Designing an antibody against a bacterial cytoplasmic protein

The surface this antibody covers consists of cysteine-rich loops, short strands and neighbouring helices on a bacterial cytoplasmic protein. All structures and outcomes here are a model's predictions, plausible but never checked by measurement.

The target sequence: MTIDLHGAHAHSARHRAEIEASDRCGCFCCGAVFPASEILDWVDGGQTALCPLCGIDSVLGDASGLRVTDPAFLTAMNRHWF

The starting antibody Fv: VH: QVQLQESGPGLVKPSETLSLTCTVSGGSIDGFAEFWGWIRQPPGKGLEWIGSIFHAGKTNYNPSLKSRVTISVDTSKNQFSLKMNSMTAADTAVYYCARVEVATDPDDPDVSYPIFAYWGQGTLVTVSS VL: QSALTQPPSVSGAPGQRVAISCTGSSANIGASNAAHWYQQLPRTAPKLLIYGRNTRPSGVPDRFSGSQSGTSASLVITGLQPEDEADYFCQSRYGTRRREVFGTGTKVTVL

This is the structural model for those sequences.
């Protein structure tokens, strides 16, 4: 797995179209994985998803091409950004 | 081994505010994929989830209690707290704090959910005049 | 309200098999949310017993098992022992609304 933590972070905000095109999402704050359909709360004028488990704006959708449900990936993102 | 210990008054007068603290030992309160919950059990009855908090300060409350509940974290003391306003006799219960873990579904690795992995011993709170 | 319904009590002799039902609805167990189970020994805190329908945490004997179908879940205890006398609670998530719901509880009596 190639980990570009800065490039990956860019996919965590103002990403509504990408999230709506995604099947699965991961949260790099709490480590939760979930279907995109579980997202009900948005910020940044409706453009940034909040995690349905912890409520943090740290959601990545699989339409980004990132391995968003991989525990190793989410742990690496958490260690770098939090 | 993470251990949780509730502390606070055992008696609260009607209409007053309950204030409980949970002290976490054997681990840090700000760990990845962990959050902290409060659950109560009225005498002889079942369990009721009150709410949970992530170390970043985000909370999730039981909708039936949300208007009078606040959960907070003090990372410098490795503690989290529960405040519940306007107590009544119906709020008499054993109050538990718990470590909530984000678990991945063994049959669907793309689904996570919270589980109440570790519990404190509980503290009885009686609401009486 | 959205409580998960359990029988108030079940009983069995040592060595027997007992089953505890947990009946939910389309909003919780029936929405493919996994059921979890907790054991509460007398005058003690609950303890996680089964999660994710049928996964045992370390230290839980294999005589405890779970299953889930439709809107219901079941906890089975085989080889019932006197120390299994306790209250048992199921728990699941209510749809997608970040709400945790516990069952009404079942007292297991060992005869």
């Amino acid at each position: 797995m190639t980990i570009d933590l800065h490039g990956a972070h860019a996919h965590s905000a103002r990403h509504r179209a990408e999230i709506e095109a995604s099947d699965r999402c991961g949260c790099f704050c709490c480590g939760a994985v979930f279907p995109a359909s579980e997202i009900l709360d948005w910020v940044d004028g409706g453009q940034t998803a909040l995690c349905p488990l912890c409520g943090i704006d740290s959601v990545l959708g699989d339409a980004s091409g990132l391995r968003v449900t991989d525990p190793a990936f989410l742990t690496a993102m958490n260690r770098h950004w939090f | 081994q993470v251990q949780l210990q509730e502390s606070g008054p055992g008696l609260v007068k009607p209409s007053e505010t309950l204030s409980l603290t949970c002290t976490v030992s054997g681990g840090s309160i700000d760990g990845f994929a962990e959050f902290w919950g409060w659950i109560r059990q009225p005498p002889g009855k079942g369990l009721e989830w009150i709410g949970s908090i992530f170390h970043a300060g985000k909370t999730n409350y039981n909708p039936s209690l949300k208007s009078r509940v606040t959960i907070s974290v003090d990372t410098s003391k490795n503690q989290f707290s529960l405040k519940m306003n306007s107590m009544t006799a119906a709020d008499t219960a054993v109050y538990y704090c718990a470590r909530v873990e984000v678990a991945t579904d063994p049959d669907d690795p793309d689904v996570s959910y919270p589980i109440f992995a570790y519990w404190g011993q509980g503290t009885l709170v009686t609401v009486s005049s | 309200q959205s409580a998960l319904t359990q029988p108030p009590s079940v009983s069995g002799a040592p060595g027997q098999r007992v089953a505890i039902s947990c009946t939910g609805s389309s909003a919780n167990i029936g929405a493919s949310n996994a059921a979890h189970w907790y054991q509460q020994l007398p005058r003690t805190a609950p303890k996680l017993l089964i999660y994710g329908r049928n996964t045992r945490p370390s230290g839980v004997p294999d005589r405890f098992s779970g299953s889930q179908s439709g809107t219901s879940a079941s906890l089975v205890i085989t080889g019932l022992q006197p120390e299994d006398e306790a209250d048992y609670f199921c728990q699941s998530r209510y749809g997608t609304r970040r709400r945790e719901v516990f069952g009404t509880g079942t007292k297991v009596t060992v005869l």

HC and LC mark the binder's heavy and light chains, each numbered sequentially rather than by an antibody scheme. Each step makes a replacement in the incumbent, the best design so far, and is judged against it.

Problem: Could D to H at HC position 110, in CDR-H3, cost the binder some of its grip?

Solution: No, the predicted grip stays about as before. Aspartate forms a salt bridge with target R24. Histidine gives that up, but still lies against R24, reaches target T69 and keeps the backbone hydrogen bond to target F34. The charge pair appears dispensable, and the starting design remains the incumbent.

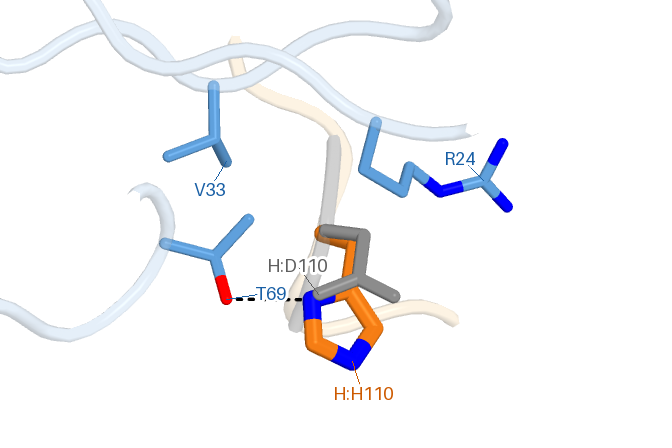
D to H at HC position 110 near target R24, V33 and T69, with the old side chain gray, the new one orange and target residues blue. In every panel, a dashed line is a polar contact in that particular model; a bond that most other predictions lack is treated as absent in the text.

Problem: Does S to D at HC position 112, also in CDR-H3, make the binder stick better?

Solution: No, predicted binding is far worse. Serine rests on target A32 and hydrogen-bonds to the backbone of target V33, while the two main chains also pair. The variant cannot be placed reliably, but a larger, charged group plausibly fits poorly so close to a strand. Serine stays.

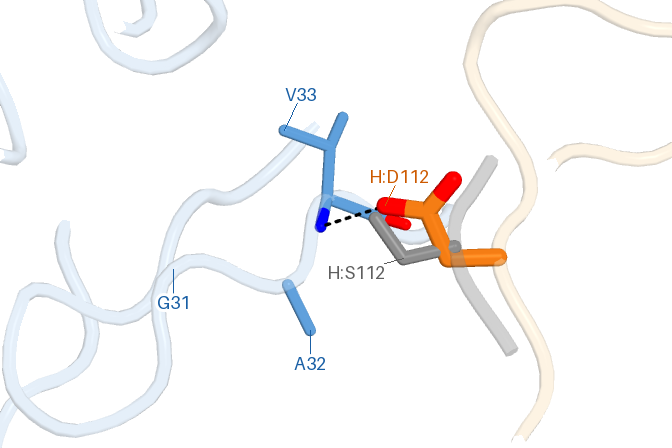
S to D at HC position 112, with target G31, A32 and V33.

Problem: Does P to R at HC position 114, further along that loop, represent an improvement?

Solution: No, the model predicts a regression. Proline lays its nonpolar ring against target L53 and restricts the loop's shape. Arginine, flexible and charged, may do neither job well, though the variant's position on the target is uncertain. We keep proline.

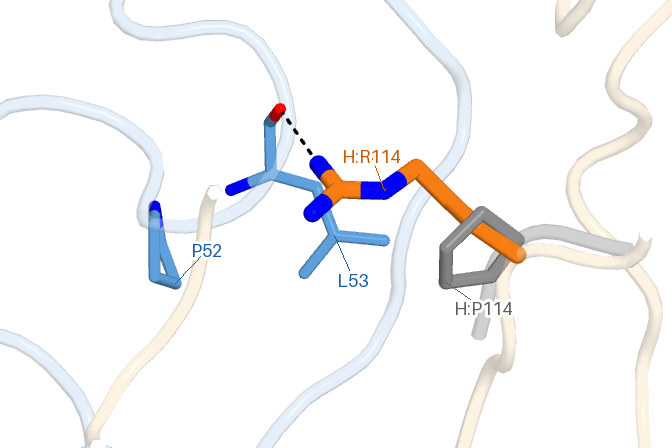
P to R at HC position 114, with target P52 and L53.

Problem: What is your verdict on F to L at HC position 32, in CDR-H1: help, hindrance or neither?

Solution: A large predicted hindrance. Phenylalanine nestles between target loop residues C29 and C30, the adjacent G31, and helix residues L74, T75 and N78. No dependable arrangement emerges for the variant. Leucine is also hydrophobic, so the loss suggests that size and shape matter, and it is rejected.

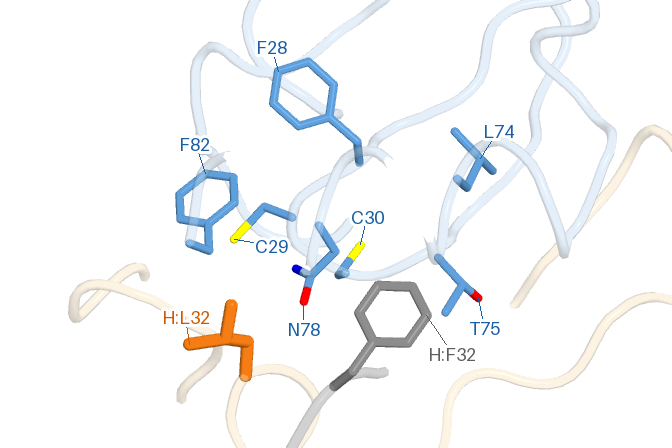
F to L at HC position 32, laid onto the earlier pose, with target C29, C30, L74, T75 and N78.

Problem: The claim is that T to S at LC position 96, in CDR-L3, makes a better binder. Do you agree?

Solution: Disagree; predicted binding is about equal. Threonine only grazes target L40. Serine, lacking the methyl group, settles against it, and HC K58 picks up target G55. These adjustments apparently count for little, so the incumbent stands.

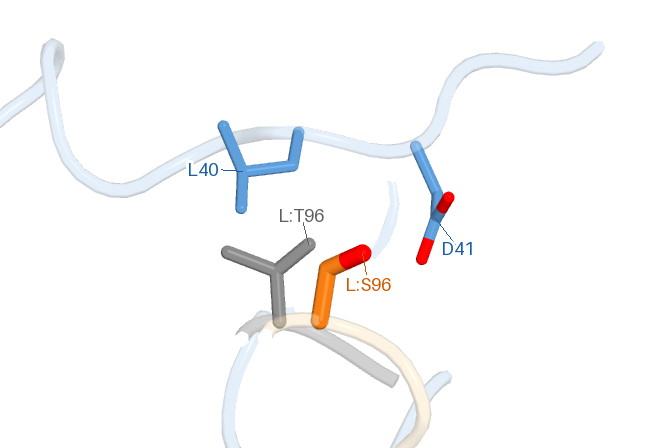
T to S at LC position 96, with the old binder laid onto the new pose, near target L40 and D41.

Problem: Is the variant with S to I at HC position 112 worse than the incumbent?

Solution: Yes, far worse in the prediction. Isoleucine lacks the hydroxyl that serine offers the backbone of target V33, and its branched bulk may crowd target A32. That is inference, since the model finds no trustworthy placement. Serine is retained.

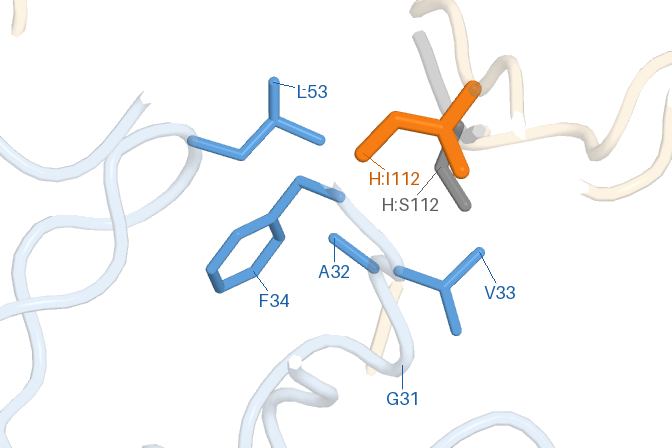
S to I at HC position 112, laid onto the earlier pose, with target G31, A32, V33 and F34.

Problem: Could V to I at HC position 102, in CDR-H3, loosen the binder's hold?

Solution: No, the modelled hold is much the same. Valine touches target A32; the longer isoleucine also reaches target L53, while HC F35 meets target C30 and C54. There seems to be room for the extra carbon, but the added contacts bring no clear benefit, and valine stays.

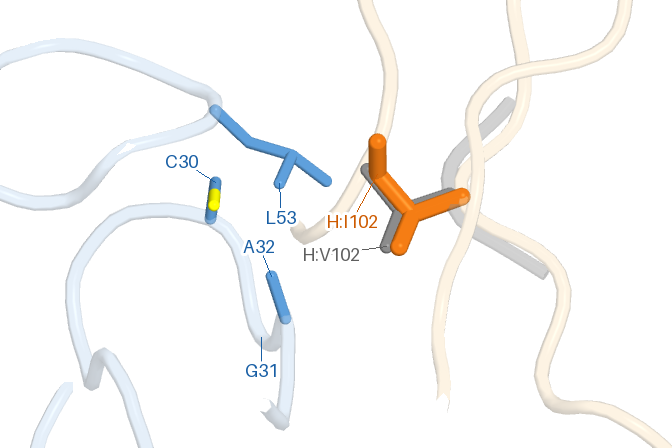
V to I at HC position 102, with target C30, G31, A32 and L53.

Problem: In your view, does S to N at HC position 112 help the binder stick?

Solution: No, it makes predicted binding worse, and is dropped. Asparagine is neutral and can donate hydrogen bonds, yet the model cannot seat this variant with confidence. Like aspartate and isoleucine it is larger than serine, which suggests that the space by target A32 and V33 suits a small hydroxyl.

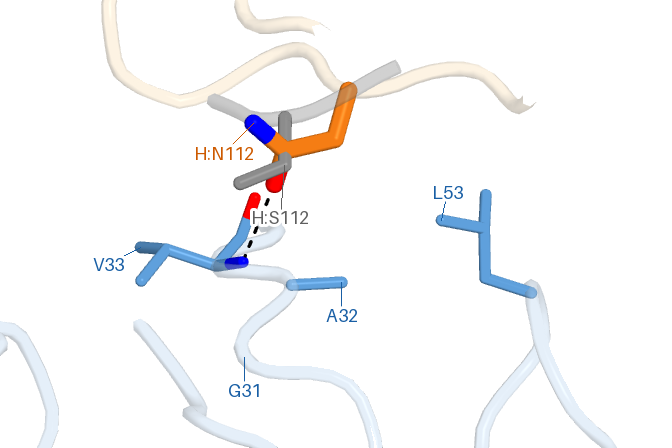
S to N at HC position 112, with target G31, A32, V33 and L53.

Problem: Is P in place of F at HC position 32 an improvement?

Solution: No, a computed regression. Proline's small ring probably cannot span the gap from target C29 to L74 and N78 as phenylalanine does, and it constrains the backbone too. The new contacts are unresolved, and the incumbent is unchanged.

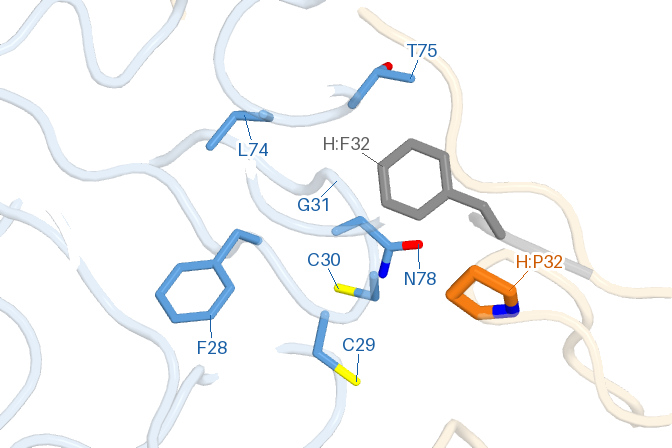
F to P at HC position 32, laid onto the earlier pose, with target C29, C30, L74, T75 and N78.

Problem: How would you judge F to N at HC position 32: help, hindrance or neither?

Solution: A hindrance, and by prediction a severe one. A short polar amide is presumably a poor substitute for the broad ring against target C29, C30 and L74. The way this variant binds remains unclear, and we set it aside.

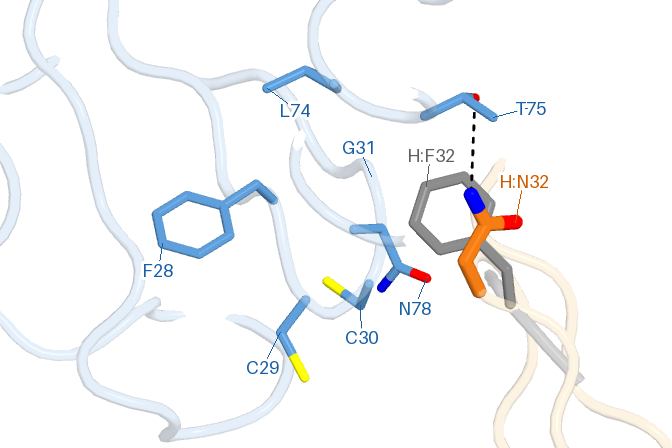
F to N at HC position 32, with target C29, C30, L74, T75 and N78.

Problem: Suppose someone claims that R to A at LC position 98, in CDR-L3, beats the incumbent. Agree or disagree?

Solution: Disagree; the model rates them about equal. Arginine hydrogen-bonds to the backbone of target C51 and P52 and leans on P52 and L53. Alanine merely brushes L53, while HC F35 gains contact with target C30, L53 and C54. That may compensate, or arginine may contribute less than its contacts suggest. With no gain, arginine stays.

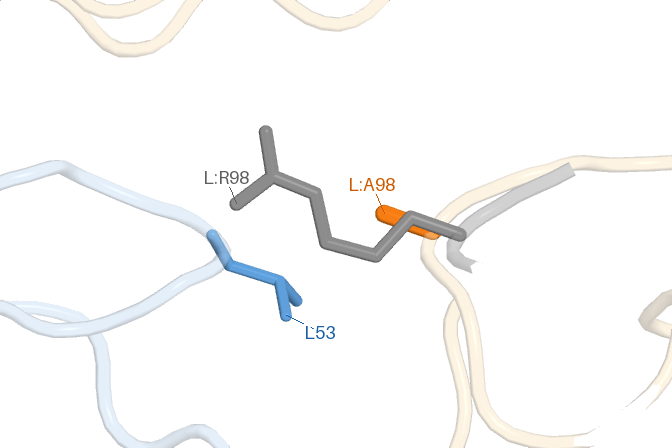
R to A at LC position 98, with the old binder laid onto the new pose, near target L53.

Problem: Does A to I at HC position 56, in CDR-H2, leave us with a worse binder?

Solution: No, it is predicted to be far better. Alanine hardly reaches the target's own I56, whereas isoleucine sits against both that residue and target F82, probably burying nonpolar surface that alanine leaves open. HC F35 also meets target L53, and HC K58 target G55, but those contacts have appeared before without benefit, which points to the new side chain. This variant becomes the incumbent.

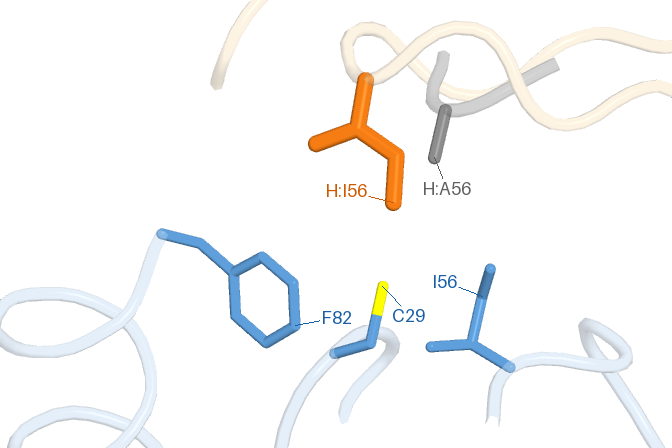
A to I at HC position 56, with target C29, I56 and F82.

Problem: Could A to R at HC position 33, in CDR-H1, weaken the new incumbent's grip?

Solution: No, the predicted grip tightens. Alanine only skims target C30. Arginine lies against target G31 and hydrogen-bonds to its backbone. Glycine has no side chain to shield its main chain, which may explain why a long hydrogen-bond donor suits this spot. The new incumbent carries both HC I56 and HC R33.

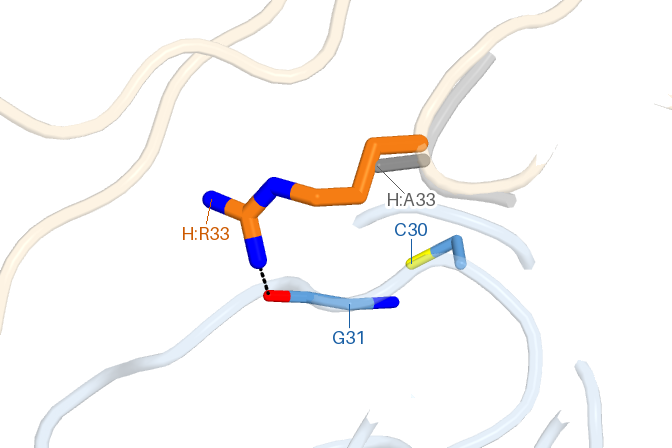
A to R at HC position 33, with target C30 and G31.

Problem: On this background, does F to L at HC position 32 make the binder stick better?

Solution: No, predicted binding is again far worse. This time the contacts can be read: leucine keeps target C30, G31, T75 and N78 but loses C29 and L74, suggesting that it underfills the site. A new backbone hydrogen bond between HC R33 and target C30 does not rescue it. Phenylalanine stays.

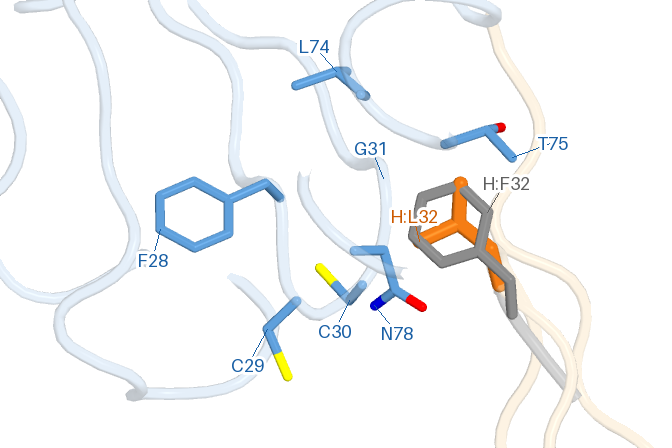
F to L at HC position 32, with target C29, C30, G31, L74, T75 and N78.

Problem: Does V to I at HC position 111, in CDR-H3, improve on the incumbent?

Solution: No; modelled binding is neither better nor worse. Valine has only glancing contact with target V33, and isoleucine reaches target P35. This side chain seems peripheral, so the replacement is not carried forward.

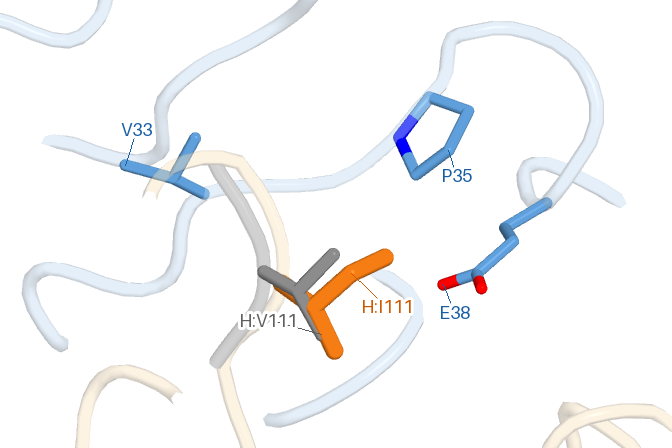
V to I at HC position 111, with target V33, P35 and E38.

Problem: What of D to Y at HC position 110: a help, a hindrance or neither?

Solution: Neither, really, the model says. Like histidine, tyrosine trades the salt bridge for packing against target R24 and T69 and preserves the backbone bond to target F34. That bond, shared by every residue tried, may matter more than the side chain. Aspartate remains.

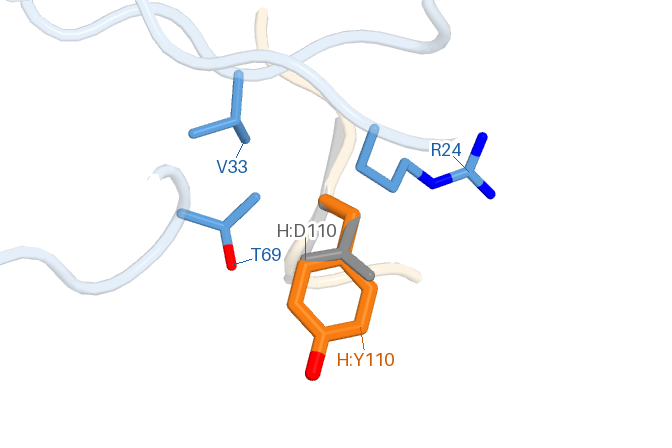
D to Y at HC position 110, with target R24, V33 and T69.

Problem: The claim is that F to W at HC position 32 outdoes the incumbent. Agree or disagree?

Solution: Disagree; it is expected to bind far worse. Tryptophan reaches target F28 but loses T75, retaining phenylalanine's other partners, and HC D110 picks up target T69. These contacts alone do not explain so large a drop; perhaps the bigger ring fits awkwardly. The incumbent holds.

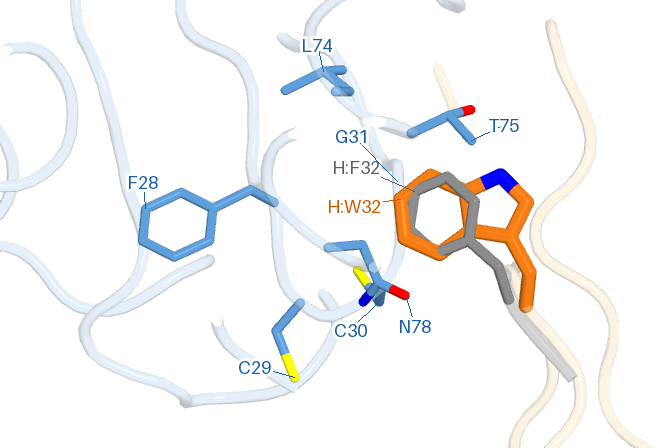
F to W at HC position 32, with target F28, C29, C30, L74, T75 and N78.

The best design overall carries A to I at HC position 56 and A to R at HC position 33, and is predicted to bind far better than the starting antibody.

Its sequence: VH: QVQLQESGPGLVKPSETLSLTCTVSGGSIDGFREFWGWIRQPPGKGLEWIGSIFHIGKTNYNPSLKSRVTISVDTSKNQFSLKMNSMTAADTAVYYCARVEVATDPDDPDVSYPIFAYWGQGTLVTVSS VL: QSALTQPPSVSGAPGQRVAISCTGSSANIGASNAAHWYQQLPRTAPKLLIYGRNTRPSGVPDRFSGSQSGTSASLVITGLQPEDEADYFCQSRYGTRRREVFGTGTKVTVL

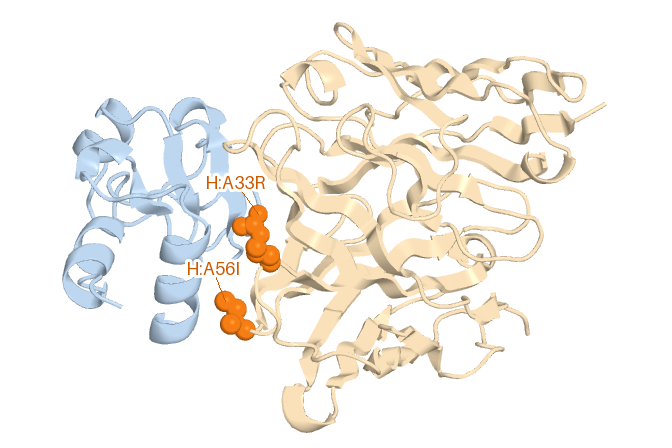
The whole final complex, with the target pale blue, the binder pale orange and the side chains that differ from the start as orange spheres.

So what does this target want? The predictions favor phenylalanine at HC 32, between the target's C29 loop and L74 helix, and small, hydroxyl-bearing serine at HC 112 against the V33 backbone. They favor hydrophobic isoleucine at HC 56 to cover target I56 and F82, arginine at HC 33 to bond with the G31 backbone, and proline at HC 114 against target L53.

HC 102, 110 and 111 and LC 96 and 98 tolerate the replacements tried, so neither an extra contact nor a salt bridge guarantees stronger predicted binding. The model argues against smaller or larger substitutes for HC F32, added bulk at HC 112, and arginine at HC 114.